# A nanobody against the helices and loops of a winged helix domain

A site built from lysines, alanines and stretches of exposed backbone is an awkward thing to grip. Its charged groups are flexible and comfortable in water, its small side chains offer little surface to bury, and its backbone needs hydrogen-bond partners at just the right distance. That is the problem posed by our target, a winged helix-turn-helix domain-containing protein from Desulfosarcina. All structures and binding outcomes here come from computer prediction, with nothing measured.

Target sequence: MQSEPDKKIALKQLRQERRQSIKKATAAMKAQRKTIKAIEASLSNGAATVPEIAVRAGIPTDEALWFIATMKKYGQVVEEGKDGGYYRYTSIHAEAEDKKTGDRP

Starting nanobody (VHH): EVQLVESGGGLVQAGGSLRLSCVASGITISSDTMAWYRQPPGNERDWVATITPTTINYADSVKGRFTVSRDNAKNTLYLQMNSLEPEDTATYYCWDTDNAIWGQGTLVTVSS

Predicted complex (target, then binder):
């Protein structure tokens, strides 16, 4: 038979678990943003293929492919023709800016 | 407070050499993926080189002339530039992939 103090302990533990889950989701979003920014930096002077992006961003090619496919799905990059057997991709964000933003967070 | 500060830029004659430094503060860069980019006057930033914990890769235009290294004790990234050409004239930027931050840049001017 659980008393009222035991019920409060269980509720506090549940709240702590929710807080940890939120922290994990926040950390995952930060890591994804860093990878997206690295890919965007690699595209700063124009279109590039996935292997070129991977080399410039310093990430595995399969990871670059995964992120480019996702970024294309959400309108952050577009295909800009082919180079050999590979599509070239360019960032849509550069089209919207007339001024340099090299120190942007 | 996190920042990257580049230095070592200046005026140099074609065929000359310069060594750029990128000193990190507020973070440790010893195992980070770091890169050098450059922005020629009136143009967008071009990729120069990337160093990971296990690899170093260079743009074709600088391969064999530029060397990236780091000194973990000084928390510093280096770019050794040899056989400089006027086309290497640019502001050079340090980039930390892991922290997604740019340095402020250092100007390199190569005269013919």
């Amino acid at each position: 038979m659980q008393s009222e103090p035991d019920k409060k302990i269980a509720l506090k533990q549940l709240r702590q678990e929710r807080r940890q889950s939120i922290k994990k989701a926040t950390a995952a979003m930060k890591a994804q943003r860093k990878t997206i920014k690295a890919i965007e930096a690699s595209l700063s002077n124009g279109a590039a293929t996935v292997p070129e992006i991977a080399v410039r961003a310093g990430i595995p090619t399969d990871e670059a492919l995964w992120f480019i496919a996702t970024m294309k799905k959400y309108g952050q990059v577009v295909e800009e023709g082919k180079d050999g057997g590979y599509y070239r991709y360019t960032s849509i964000h550069a089209e919207a800016e007339d001024k340099k933003t090299g120190d942007r967070p | 407070e996190v920042q990257l500060v580049e230095s070592g830029g200046g005026l140099v004659q074609a065929g000359g050499s310069l060594r750029l430094s990128c000193v990190a503060s507020g973070i440790t860069i010893s195992s980070d993926t770091m890169a050098w980019y450059r922005q020629p006057p009136g143009n967008e930033r071009d990729w120069v080189a990337t160093i990971t914990p296990t690899t170093i890769n260079y743009a074709d235009s600088v391969k064999g002339r530029f060397t990236v290294s780091r000194d973990n004790a000084k928390n510093t990234l280096y770019l050794q530039m040899n056989s400089l050409e006027p086309e290497d004239t640019a502001t050079y930027y340090c980039w930390d992939t892991d922290n997604a931050i740019w340095g402020q840049g250092t100007l390199v001017t190569v005269s013919s």

Residues are numbered sequentially along each chain, without an antibody numbering scheme. Every swap is in the binder, and each step is compared with the working design, the best one up to that point.

## The starting interface

The binder's Trp95 and Ala100 in CDR3, with framework Tyr37 and Trp102, cover a target helix spanning Lys34, Lys37, Ala38, Ala41 and Ser42. Framework Glu44, Arg45 and Asp46 meet the target loop at Ser44 and Asn45. Framework Trp47 and the CDR2 residues Thr50, Thr52 and Asn57 lie along the target's Val55, Arg56 and Gly58.

## CDR2 and CDR3 on the two helices

Step 1 is Thr50→Ser + Thr52→Met, and predicted affinity falls sharply. In the working design, Thr50 rests against the target's Arg56 and hydrogen-bonds to its backbone, while Thr52 sits on the target's Gly58. The variant has no reliable docked position. Serine keeps the hydroxyl but loses a methyl, and methionine is much longer than threonine, so either could spoil a close fit.

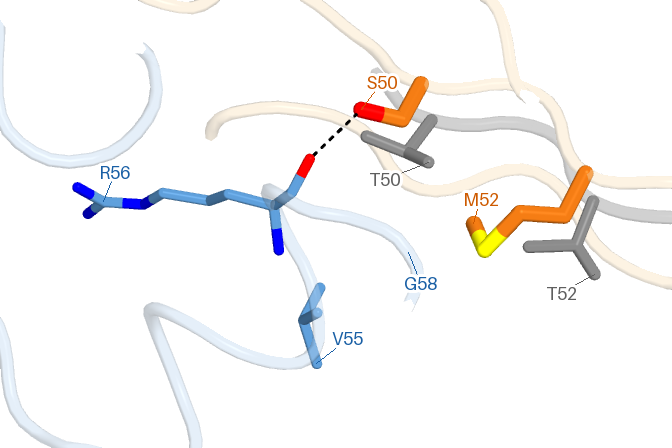
Thr50→Ser + Thr52→Met beside the target's Val55, Arg56 and Gly58, with old side chains in gray, new ones in orange and target residues in blue. These views use one predicted model apiece and draw its polar contacts as dashes; the description keeps to bonds found in a majority of the models.

Step 2, Trp95→Glu + Ala100→Phe, also brings a large fall in predicted affinity. Trp95 spreads its rings over the target's Lys37, Ala38 and Ala41, and Ala100 tucks against the target's Lys34 and Lys37. After the swaps, no convincing complex forms in the model. Glutamate gives up a broad nonpolar surface and phenylalanine may crowd the lysines, but their effects cannot be separated.

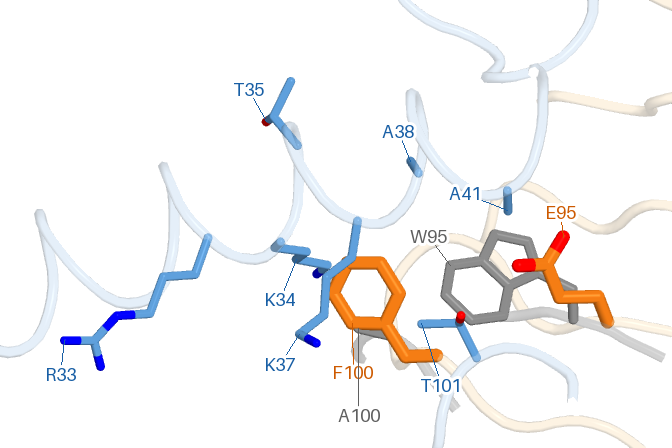
Trp95→Glu + Ala100→Phe along the target helix carrying Lys34, Lys37, Ala38 and Ala41.

With Asp98→Thr + Asn99→Arg in step 3, predicted affinity rises. The backbone of the binder's Asp98 had a hydrogen bond to the target's Lys34, which Asn99 only grazed. Now both new residues merely graze it. The contacts do not explain the gain, especially with a new positive charge near a lysine. Both swaps enter the working design.

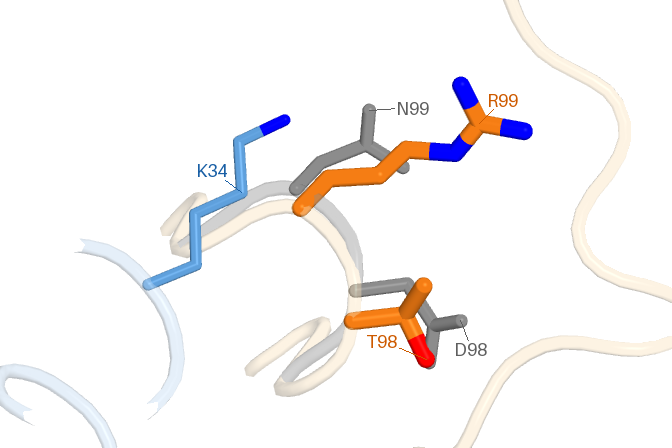
Asp98→Thr + Asn99→Arg next to the target's Lys34.

## CDR1 and CDR3 around the target's Gly58 and Lys34

Step 4 makes the single swap Thr33→Asn, and predicted affinity rises. Threonine hardly reached the target's Ala57 and Gly58, whereas asparagine settles against Gly58 and hydrogen-bonds to its backbone. Glycine leaves its main chain accessible, and the slightly longer amide seems to have the reach to use it. Asn33 is carried forward.

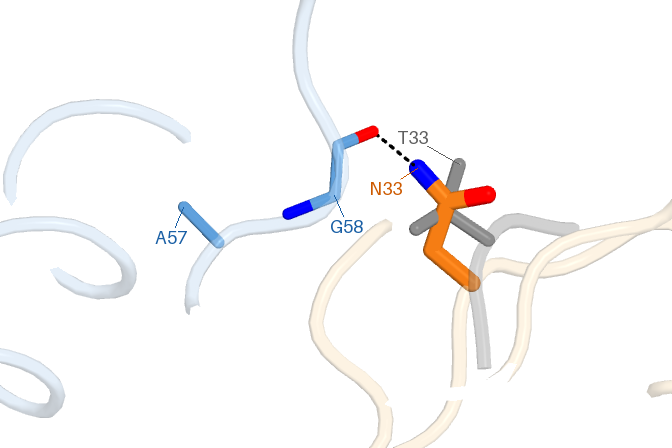
Thr33→Asn beside the target's Ala57 and Gly58.

In step 5, Thr97→Asn, predicted affinity drops steeply. Thr97 lay in faint contact with the target's Lys34, Ala38, Arg56 and Ala57. The variant docks differently, with Asn97 against the target's Ile92 and hydrogen-bonded to the backbone of its Ser91 and His93. These new bonds belong to another arrangement altogether, so they add nothing to the original interface.

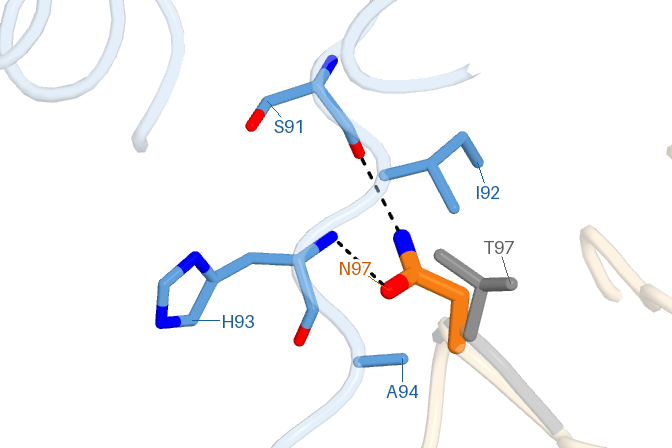
Thr97→Asn near the target's Ser91, Ile92 and His93, with the old binder laid onto the new pose.

Step 6 combines Asn33→Pro + Thr98→Leu, and predicted affinity falls far below that of the working design. The model cannot place this binder with confidence. Proline has no amide side chain to maintain Asn33's bond to the target's Gly58, and leucine adds bulk where Thr98 only brushed the target's Lys34. Either may contribute.

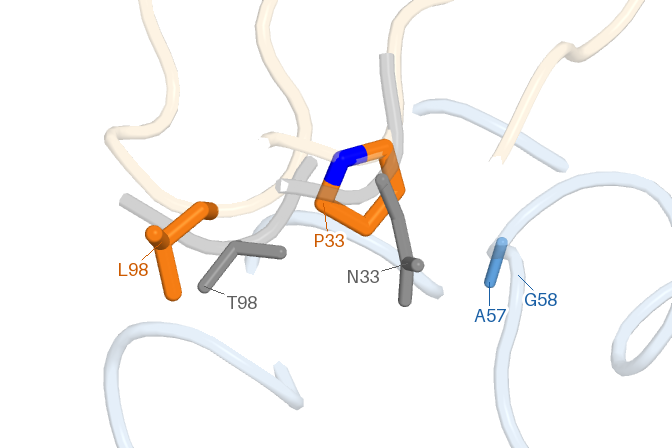
Asn33→Pro + Thr98→Leu, with the target's Ala57 and Gly58 drawn.

## The target's Arg56 backbone and lysine pair

Step 7 is Thr50→Asn alone. Predicted affinity falls heavily, and no dependable pose remains. Asparagine can form hydrogen bonds, but it holds its polar atoms farther out than threonine and lacks the methyl. The likely lesson is that shape matters as much as polarity for position 50's packing and backbone bond at the target's Arg56.

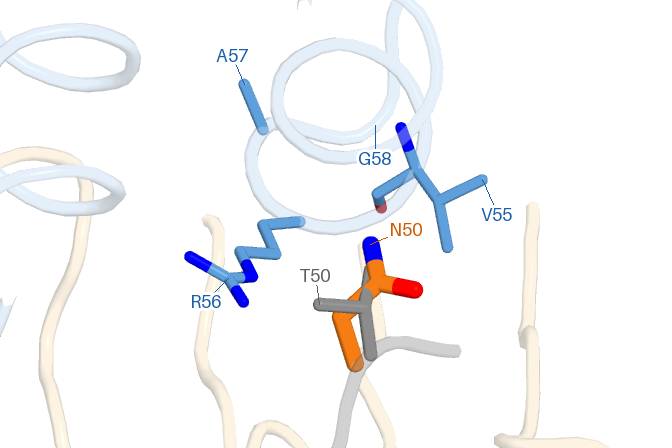
Thr50→Asn alongside the target's Val55 to Gly58.

For step 8, Arg99→Trp + Ala100→Glu, the result is a large fall in predicted affinity. Arg99 skimmed the target's Lys34, and Ala100 fitted against its Lys34 and Lys37. Glutamate looks like a natural partner for those lysines, yet the variant finds no secure placement. There may be room only for a small residue at 100, though the tryptophan could equally be responsible.

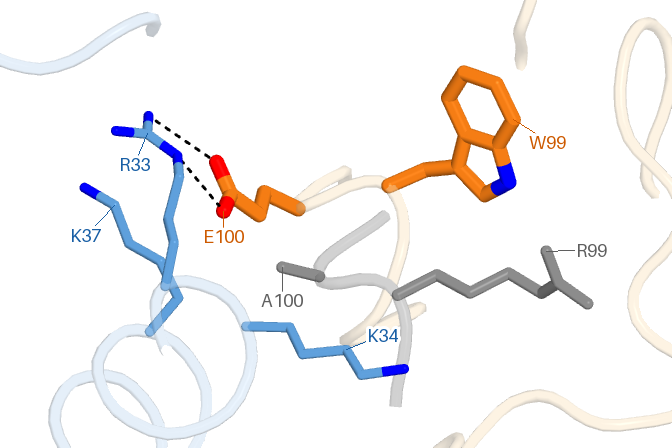
Arg99→Trp + Ala100→Glu near the target's Arg33, Lys34 and Lys37.

Step 9 brings Asn33→Leu + Thr97→Val, and predicted affinity plunges. Each swap roughly preserves size while removing a polar group. Leucine cannot make Asn33's bond to the target's Gly58, and valine removes the hydroxyl that lay loosely near the target's Arg56 and Ala57. The docking becomes uncertain, consistent with a need for polar groups beside this exposed backbone.

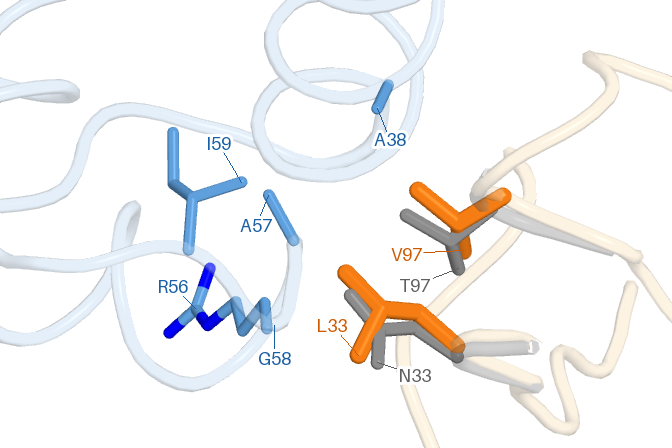
Asn33→Leu + Thr97→Val near the target's Ala38 and Arg56 to Ile59, with the variant laid onto the earlier design's pose.

In step 10, Thr50→Trp + Thr52→Asn, predicted affinity falls a long way. The two threonines lay on the target's Arg56 and Gly58, and without them the model settles on no clear pose. Tryptophan is probably too big for position 50. Since smaller and similarly sized replacements also accompany losses there, an exact fit seems to be involved. The effect of Asn52 is unresolved.

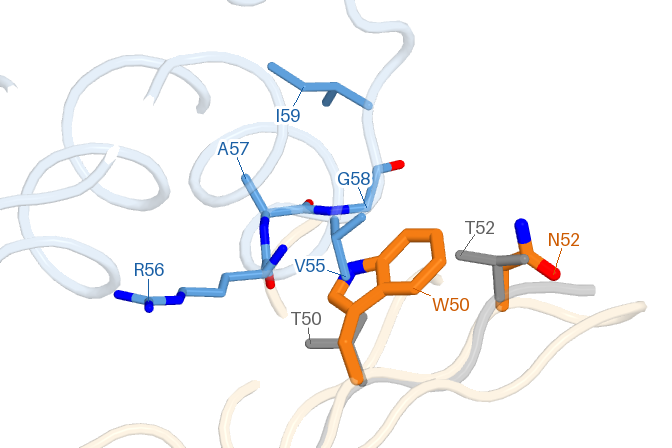
Thr50→Trp + Thr52→Asn beside the target's Val55 to Ile59, with the variant laid onto the earlier design's pose.

Step 11 pairs Thr52→Ile + Ala100→Glu, with a steep fall in predicted affinity. Isoleucine replaces a small polar residue on the target's Gly58 with a larger greasy one, while glutamate replaces the methyl against the target's Lys34 and Lys37. No trustworthy complex emerges. Glu100 now features in two large losses, which casts suspicion on it without isolating it.

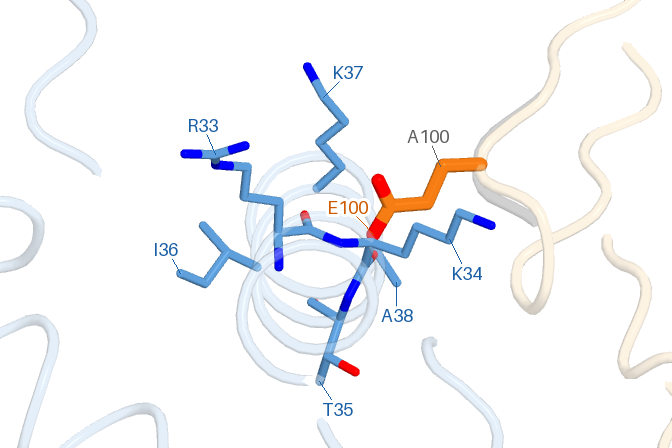
Ala100→Glu against the target helix from Arg33 to Ala38, with the variant laid onto the earlier design's pose.

## The CDR3 loop along the lysine helix

Step 12 changes only Thr98→Trp, and predicted affinity falls sharply. Thr98 has just a glancing contact with the target's Lys34, yet the tryptophan variant cannot be docked convincingly. That contact alone does not explain the loss. A large ring may disturb the shape of this short loop or obstruct its approach to the helix.

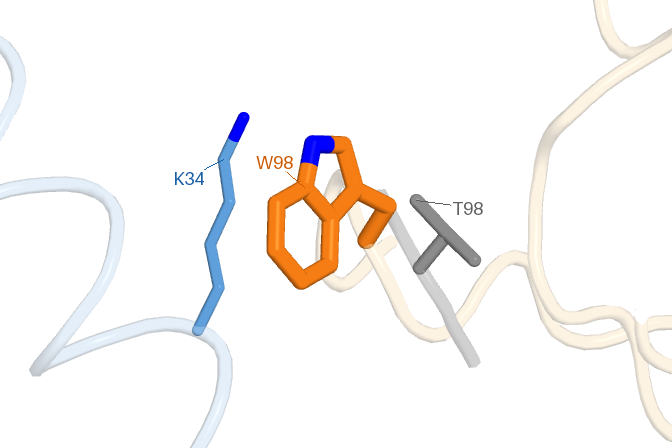
Thr98→Trp next to the target's Lys34.

Step 13, Thr97→Asn + Arg99→Tyr, gives a large drop in predicted affinity. As in step 5, the binder shifts, and Asn97 trades threonine's light contacts for packing on the target's Ile92 and bonds to the backbone of its Ser91 and His93. Where Arg99 brushed the target's Lys34, Tyr99 finds no lasting partner.

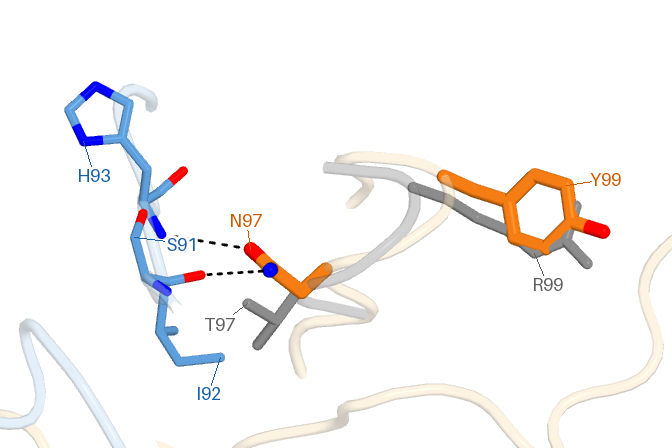
Thr97→Asn + Arg99→Tyr near the target's Ser91, Ile92 and His93, with the old binder laid onto the new pose.

With Asn33→Gly + Trp95→Gln in step 14, predicted affinity tumbles and the pose is left undefined. Glycine removes the side chain bonded to the target's Gly58, and glutamine cannot match tryptophan's cover of the target's Lys37, Ala38 and Ala41. Two supports go at once, so the share of each is unknown.

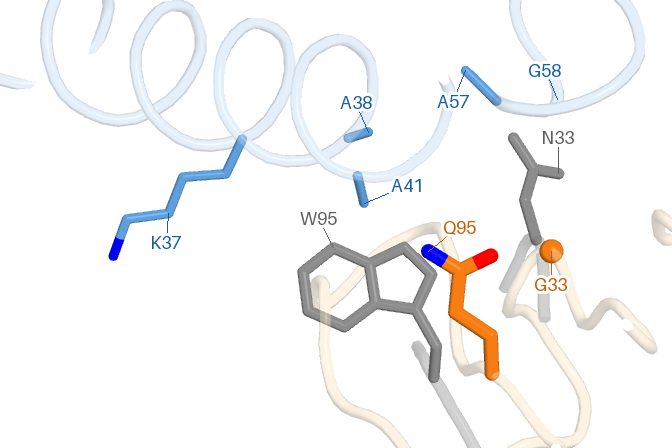
Asn33→Gly + Trp95→Gln, with the target's Lys37, Ala38, Ala41, Ala57 and Gly58.

Step 15 is Thr97→Asn + Arg99→Asp, and predicted affinity rises. Asn97 turns threonine's faint contacts into packing against the target's Ala38 and Ala57, plus a hydrogen bond to the backbone of its Arg56. Asp99 forms a salt bridge with the target's Lys34, which arginine only skimmed. Both swaps join the working design.

This variant differs from those of steps 5 and 13 only at position 99, so that residue decides how the Asn97 designs fare. Plausibly a short side chain there lets the loop seat itself between the helices, while bulky arginine or tyrosine does not. Aspartate was never tried there with Thr97.

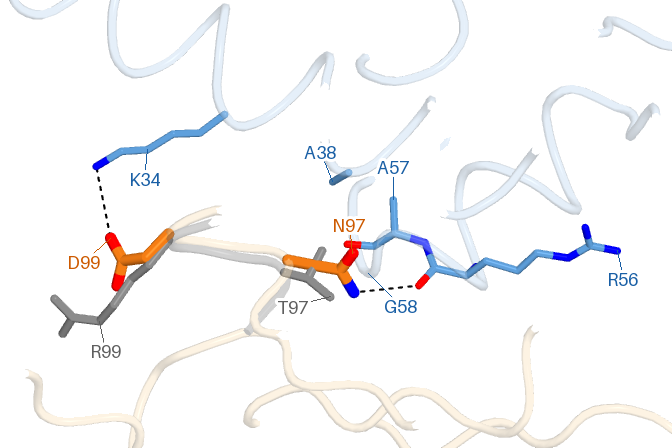
Thr97→Asn + Arg99→Asp among the target's Lys34, Ala38, Arg56 and Ala57.

## CDR2 near the target's Val55, CDR3 near its Lys34

In step 16, Asn57→Pro, predicted affinity falls markedly. Proline still rests on the target's Val55, as asparagine did, but the binder's Thr50 loses its packing against the target's Arg56. Proline restricts the backbone and removes its NH group, so it may reshape CDR2 and displace a neighbor while keeping its own contact.

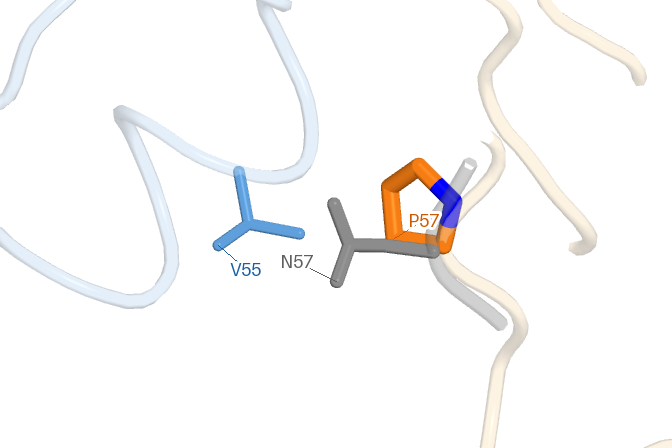
Asn57→Pro against the target's Val55.

Step 17, Ile56→Thr + Asp99→Asn, leaves predicted affinity about level. The binder's position 56 has no persistent target contact with either residue. Asn99 gives up the salt bridge and only grazes the target's Lys34. Unless Thr56 compensates indirectly, the charge is dispensable, which fits the idea that size matters more at 99. The working design stays as it is.

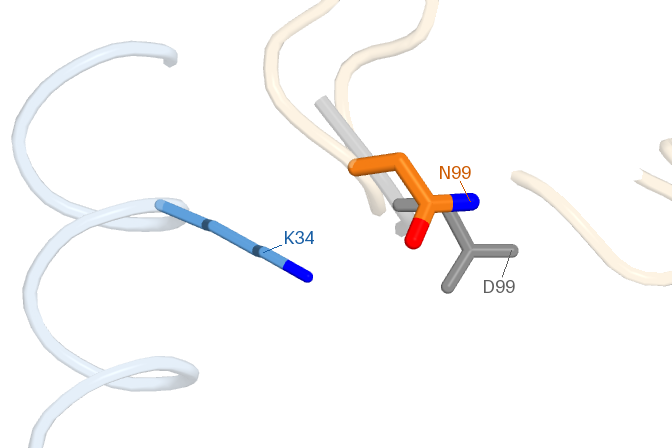
Asp99→Asn next to the target's Lys34.

## What this target wants from a binder

The best design is the one from step 15, carrying Thr33→Asn + Thr97→Asn + Asp98→Thr + Asn99→Asp relative to the start. Its predicted affinity is far higher than the starting nanobody's, though the modelled interface is only moderately certain.

Final sequence: EVQLVESGGGLVQAGGSLRLSCVASGITISSDNMAWYRQPPGNERDWVATITPTTINYADSVKGRFTVSRDNAKNTLYLQMNSLEPEDTATYYCWDNTDAIWGQGTLVTVSS

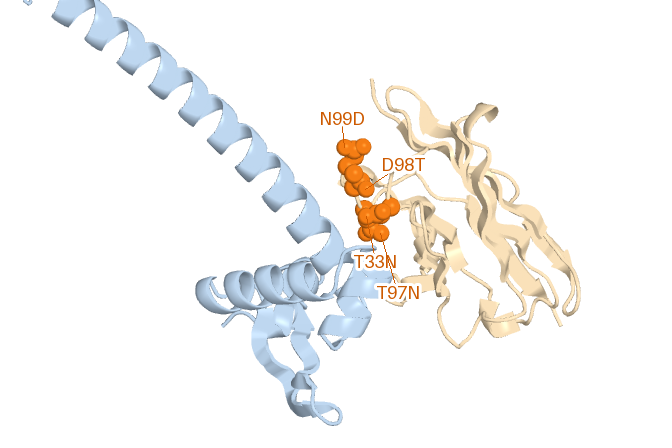
The whole final complex, with the target in pale blue, the binder in pale orange and side chains that differ from the start as orange spheres.

The predictions favor compact polar side chains that reach the target's exposed backbone: the binder's Asn33 at the target's Gly58, and its Thr50 and Asn97 at the target's Arg56. Asn97 is favored only alongside a short residue at 99, either aspartate or, apparently as well, asparagine.

On the lysine-bearing helix, the favored designs keep broad Trp95 and small Ala100, and they keep Thr52 on the target's Gly58, although these three were only changed together with other positions. The binder's framework residues Tyr37, Glu44, Arg45, Asp46, Trp47 and Trp102 complete the interface and remain untested. Of these, Glu44 sits near a like charge, the target's Asp98.

The predictions argue against replacing the binder's Thr50, putting tryptophan at 98 or proline at 57, and pairing Asn97 with a bulky residue at 99. Adding acid wherever a lysine is near has little support either. Overall, they favor a close fit to the helices and well-placed backbone hydrogen bonds over extra bulk or charge.